Mutating a minibinder against bacterial thymidine kinase

The target was a bacterial thymidine kinase: MKKGRLDVISGPMFSGKSAELIRRLTIQNIAQKKIVVFKHGIDTRFGRPEDISSRNGHYLSAIPVKQVSDIYEHLDSSQGGPGFENLDLVGIDEIQFFDKDELIELCKKLVDEKGISVIACGLDSDYLRVPFETTAHLMALADSVYKSNAVCMKCRDTDAVYTHRLSGGDDRFEVGSDNYEPRCRKCRVSGE

The starting design was a 63-residue minibinder: HLTRALQATEDFVALAFGSGSLSPEARRIVRELLLRYVRDGPAVFGDPEFRRRVEEAKRAAAR

A model of the two together, with the target as the first chain:
């Protein structure tokens, strides 16, 4: 029976973690593996599995989903998906936004029951340095973990691991990438 | 330089994940960029020529 793997890519904003996911998936796509990619997203109307991910074998289009049950639906052969027998690899980006228990159960089913590999990618911690539970638990279960670093925007070292908040009050969380920059441990505490 | 490389990385990711919905012209450029990235690694985002092609793909996607 074919055995799957669980690999996790994690890091701060701007660490290139999604680009690394894309690179790994592209290599496997060149090797003609059957791949489907999901990303936690805002709108699920951008297409169907056959339109986005599998038809040409050369695309790495991510299927936007809002919850783990949507992933099951897209994979289900009775819903027009590839089914578990014709699938080699599933990529999942923005994993920090999925329900922890549901995503872990999906990964275990894919890897342990169906022999389908998973590359999961997401933020490791929020701007307050609190780990995202989903990412942390998948890292603990993974066969390999790659922690991507960013370039520190203050000192330009290549070891930025913090998603630093540039502005806003103590009680506010601002949405959007413009309010954040990657910082290393040294420059995190040197001010905003 | 660094801000432009970070922006190009974000634009590249968005293009790659949306490649199934792109025009044929934009998809061709994205495939070229994907193969270049596999060959040369993440340093491509610092290359002005690579960044220019990302902008071309982005413009072709907007048409």
């Amino acid at each position: 029976m074919k055995k799957g793997r669980l690999d996790v890519i994690s890091g701060p904003m701007f660490s290139g973690k999604s680009a690394e996911l894309i690179r790994r998936l592209t290599i496997q796509n060149i090797a003609q593996k059957k791949i489907v990619v999901f990303k936690h997203g805002i709108d699920t109307r951008f297409g169907r599995p056959e339109d986005i991910s599998s038809r040409n074998g050369h695309y790495l289009s991510a299927i936007p989903v809002k919850q783990v049950s949507d992933i099951y639906e897209h994979l289900d052969s009775s819903q027009g998906g590839p089914g578990f027998e014709n699938l080699d690899l599933v990529g999942i980006d923005e994993i920090q936004f999925f329900d922890k228990d549901e995503l872990i159960e999906l990964c275990k089913k894919l890897v342990d029951e169906k022999g389908i590999s998973v590359i999961a990618c997401g933020l490791d911690s929020d701007y307050l340095r609190v780990p995202f539970e989903t990412t942390a638990h998948l890292m603990a279960l993974a066969d390999s973990v790659y922690k991507s670093n960013a370039v520190c925007m203050k000192c330009r070292d290549t070891d930025a691991v913090y998603t630093h908040r540039l502005s806003g009050g103590d009680d506010r969380f601002e949405v959007g990438s413009d309010n954040y920059e990657p910082r290393c441990r040294k420059c995190r505490v040197s001010g905003e | 330089h660094l801000t432009r490389a970070l922006q190009a990385t974000e634009d590249f990711v968005a293009l790659a994940f949306g490649s199934g919905s792109l025009s044929p012209e934009a998809r061709r450029i994205v495939r070229e960029l994907l193969l270049r990235y596999v060959r040369d690694g993440p340093a491509v985002f610092g290359d002005p020529e690579f960044r220019r092609r990302v902008e071309e793909a982005k413009r072709a996607a907007a048409r």

All structures and effects on binding described here were computed, not measured.

The first mutant combined V13I and G20R in the binder's first helix. V13 sat against target S18, A19 and I22, while the backbone of G20 hydrogen-bonded to target S61. Predicted binding was reduced, and the starting sequence remained the working design. I13 kept the same neighbors, but R20 lost the hydrogen bond and only grazed target R48, S61 and I63. That loss may have mattered, although the two mutations were not separated.

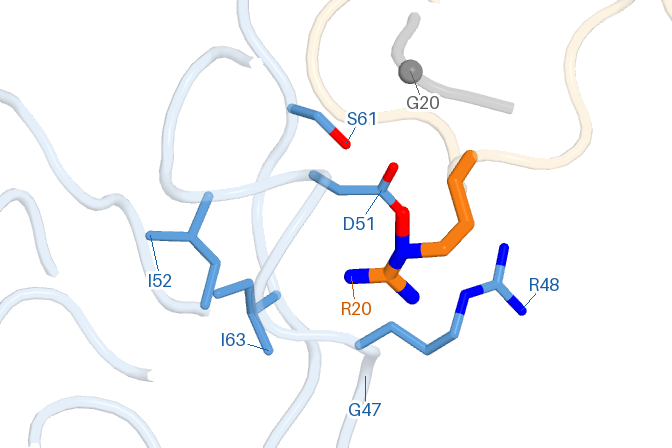
G20R near target R48, S61 and I63, with the old side chain in gray, the new one in orange and target residues in blue. Dashes in these pictures mark polar contacts in a single prediction; the description keeps to bonds found in a majority of the models.

F12W enlarged a first-helix aromatic residue that rested on target I22. This was predicted to weaken binding, so F12 stayed. The tryptophan hardly reached I22, suggesting that its larger ring system fitted this hydrophobic spot less well.

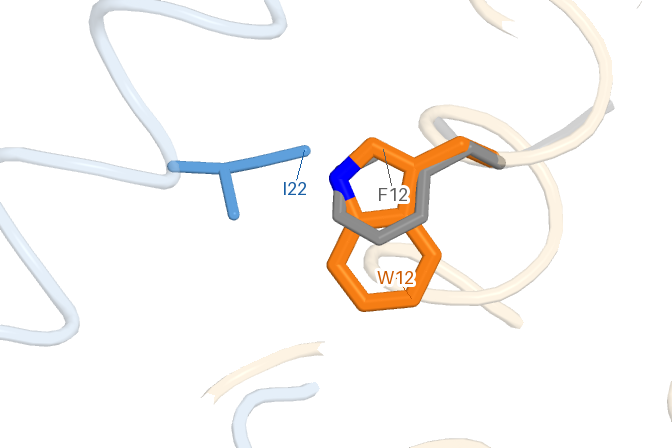
F12W beside target I22.

S23P, in the loop after the first helix, was paired with A62R in the fourth helix. Neither original binder residue had a lasting contact with the target. Predicted binding was greatly improved, and both mutations entered the working design. The new residues also stayed off the target, but binder A14 and L15 now met target F46, and binder F17 exchanged target D93 for V37. Proline restricts the backbone and may have steadied the neighboring helix, though the gain cannot be assigned to either mutation alone.

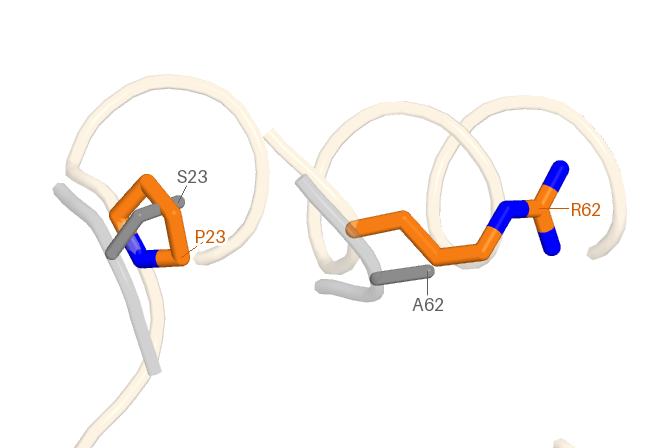
S23P and A62R, with no target residue close enough to show.

Near the binder's N-terminus, L2Y replaced a leucine that touched target V151 and M153. The predicted effect was negative, and leucine was retained. Tyrosine kept both contacts and added a hydrogen bond to the V151 backbone. Farther away, however, binder A14 and L15 left target F46, and binder S21 lost a hydrogen bond to the backbone of target R48. These losses may have outweighed the local gain.

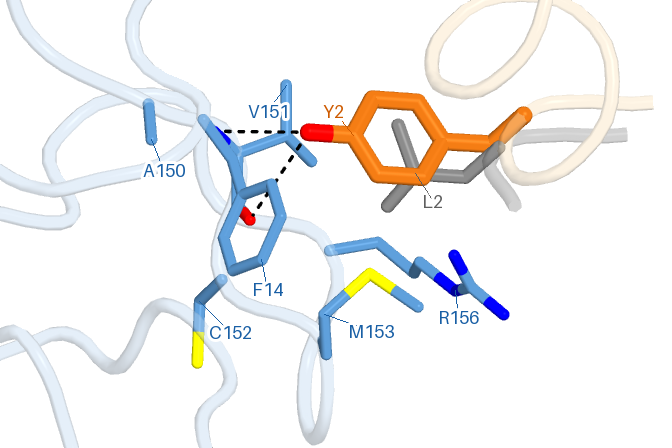
L2Y near target V151, M153 and R156.

A16R and F17H changed adjacent first-helix residues. A16 lay against target I22, while F17 contacted target I22, V37, K39 and A62 and shared a backbone-to-backbone hydrogen bond with A62. Predicted binding was sharply reduced, and the pair was dropped. R16 kept I22 and hydrogen-bonded to the backbones of target Y59 and L60. H17 bonded to target D93 but lost V37, K39 and the backbone bond. The new polar contacts probably could not replace a phenyl ring in a largely hydrophobic site, although the arginine may also have contributed.

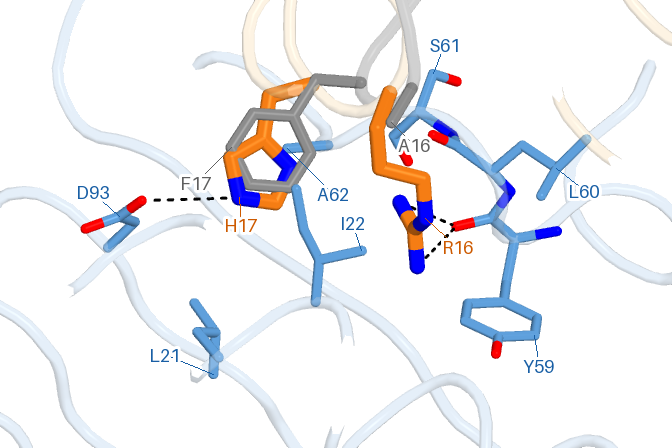
A16R and F17H among target I22, Y59, L60, A62 and D93.

In the third helix, F45Y added a hydroxyl to a ring that leaned on target A19. The mutation was predicted to weaken binding greatly and was not kept. Y45 still touched A19, but binder Y37 lost its hydrogen bond to that residue's backbone, and binder F12 came away from target I22. The hydroxyl may have been hard to accommodate without displacing nearby side chains.

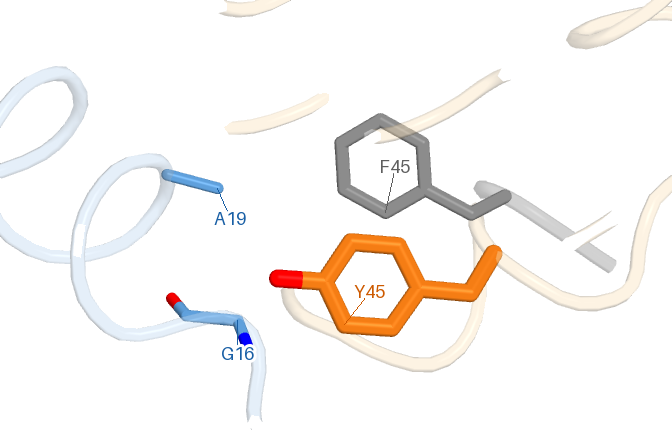
F45Y next to target G16 and A19.

R4P changed a residue at the start of the first helix that had no stable partner on the target. Predicted binding was improved, and P4 joined the working design. Proline made no lasting contact either, but binder L2 moved from target V151 and M153 to F14, while binder T3 took over M153. Proline is often well tolerated at the beginning of a helix, and here it may have helped orient the N-terminal tail.

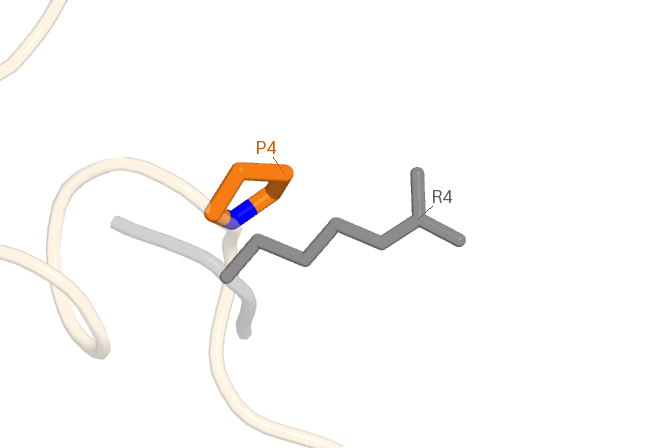
R4P, with no target residue near enough to draw.

G20H put an imidazole ring on the binder glycine whose backbone bonded to target S61. Predicted binding was essentially unchanged, so glycine stayed. Histidine preserved that bond, touched target D51, N56 and S61, and hydrogen-bonded to the D51 backbone. There appeared to be room for a side chain, but the extra contacts brought no clear benefit.

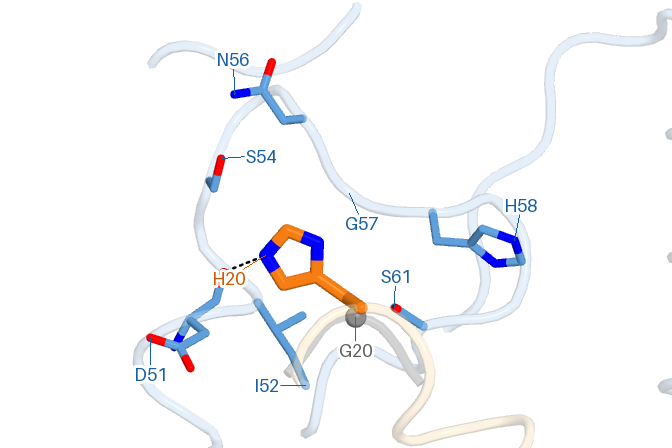
G20H near target D51, N56 and S61.

G18S altered another first-helix glycine, one that only brushed target F46 and G47. The predicted effect was positive, and the mutation was carried forward. The binder's new serine settled against target F46. It may have helped both by adding a small surface for that ring to rest on and by making the helix less flexible.

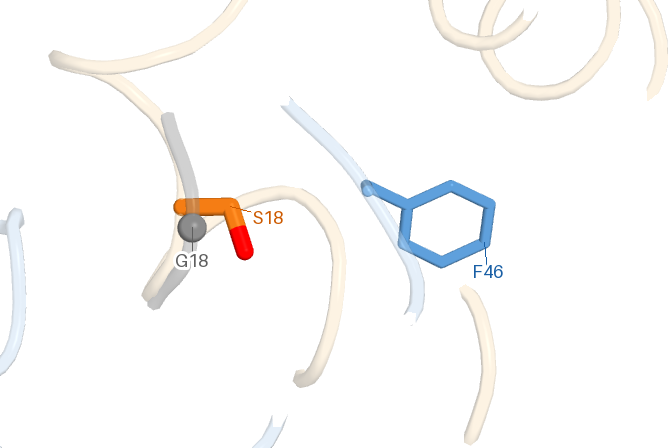
G18S beside target F46.

L15F exchanged a binder leucine lying against target F46 for an aromatic residue. Predicted binding was reduced, and L15 remained. The phenylalanine found no lasting contact, binder A14 and S18 also lost F46, and binder F12 lost target I22. The rigid ring probably could not take the leucine's place without disturbing the surrounding fit.

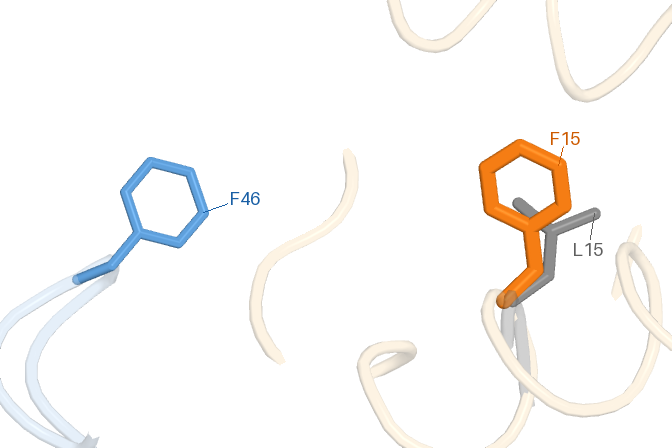
L15F with target F46.

At the binder's C-terminus, R63Q removed a positive charge from a residue with no persistent target contact. The predicted effect was neutral, and the working design stayed as it was. Glutamine did not engage the target either, consistent with a position that contributed little to the interface.

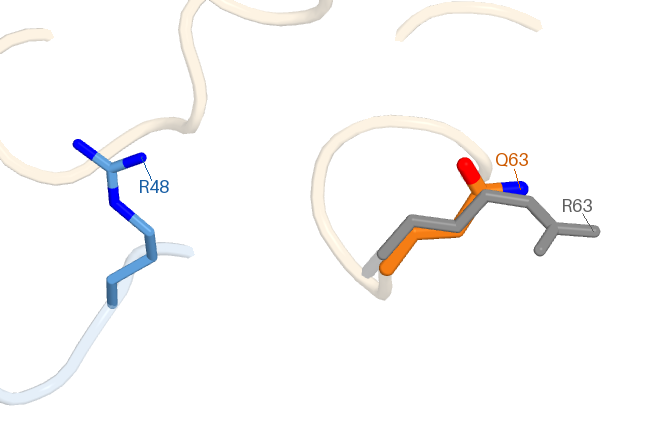
R63Q with target R48.

T9Q and S21A came together in the first helix, where T9 lightly touched target A19 and S21 rested on target G47. Predicted binding was about the same, and neither was adopted. Q9 skimmed target F14, S15, G16 and A19, while A21 sat against target D51 and I52. The pair may simply have traded one set of modest contacts for another.

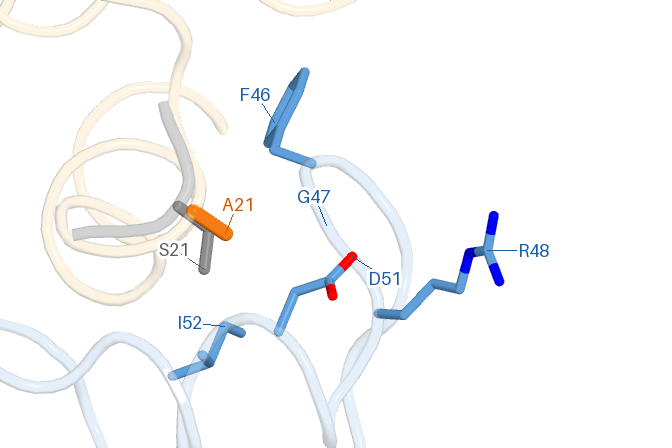
S21A near target G47, D51 and I52.

Another mutant combined S19L with R63Q. Binder S19 lay against target H58, and R63 had no regular partner. Predicted binding was effectively unchanged, so both were left out. L19 contacted target L60 instead, Q63 remained free, and binder F12 lost target I22. The hydrophobic contact gained may have offset the one lost.

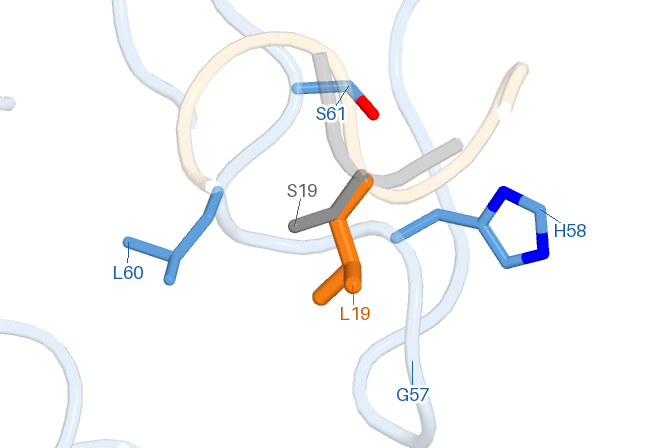
S19L near target H58 and L60.

G20L placed a branched hydrophobic side chain on the binder glycine bonded to target S61. It was predicted to weaken binding and was set aside. Leucine kept the backbone bond and touched target D51, Y59 and S61, but binder A14 and L15 lost target F46, and binder F17 lost target V37. Because histidine had been tolerated, size alone was an unlikely explanation. Leucine may have suited these polar surroundings less well and shifted the helix.

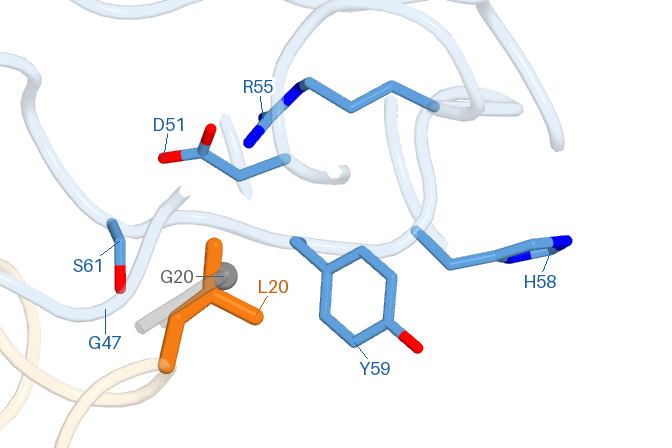
G20L among target D51, Y59 and S61.

L2I moved the branch point of the binder leucine that now rested on target F14. There was no appreciable change in predicted binding, and L2 was kept. Isoleucine made the same contact, suggesting that either aliphatic shape could serve.

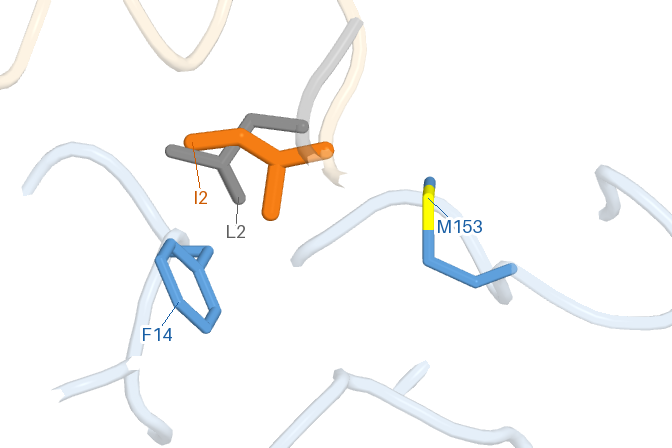
L2I near target F14 and M153.

The best design overall carried R4P, G18S, S23P and A62R. Its predicted binding was greatly improved over the start, and its interface was modelled with confidence. Its sequence was: HLTPALQATEDFVALAFSSGSLPPEARRIVRELLLRYVRDGPAVFGDPEFRRRVEEAKRAARR

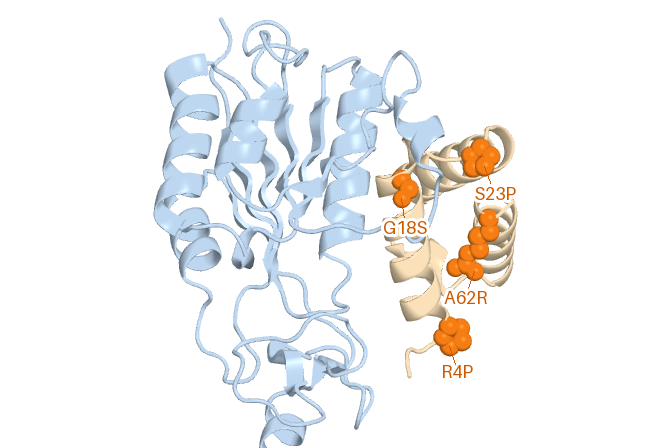
The final complex, with the target in pale blue, the binder in pale orange and side chains that differ from the start as orange spheres.

For this target, the predictions favored a largely hydrophobic first helix. Binder F12, V13, A16 and F17 gathered around target I22, with F17 also reaching target V37 and bonding through its backbone to target A62. Target F46 was met by alanine at binder position 14, leucine at 15 and serine at 18, along with binder L22, K58 and A61. The second and third helices contributed Y37 and F45 at target A19, and V38 at target T26 and I27.

Binder position 2 accepted leucine or isoleucine against target F14, and position 20 accepted glycine or histidine with its backbone bonded to target S61. Away from direct contact, the predictions favored proline at 4, and proline at 23 together with arginine at 62. They disfavored larger aromatic replacements at 2, 12, 15 and especially 45, leucine at 20, the V13I and G20R pair and, strongly, the polar A16R and F17H pair. New hydrogen bonds were not enough to improve predicted binding when the existing hydrophobic fit was disturbed.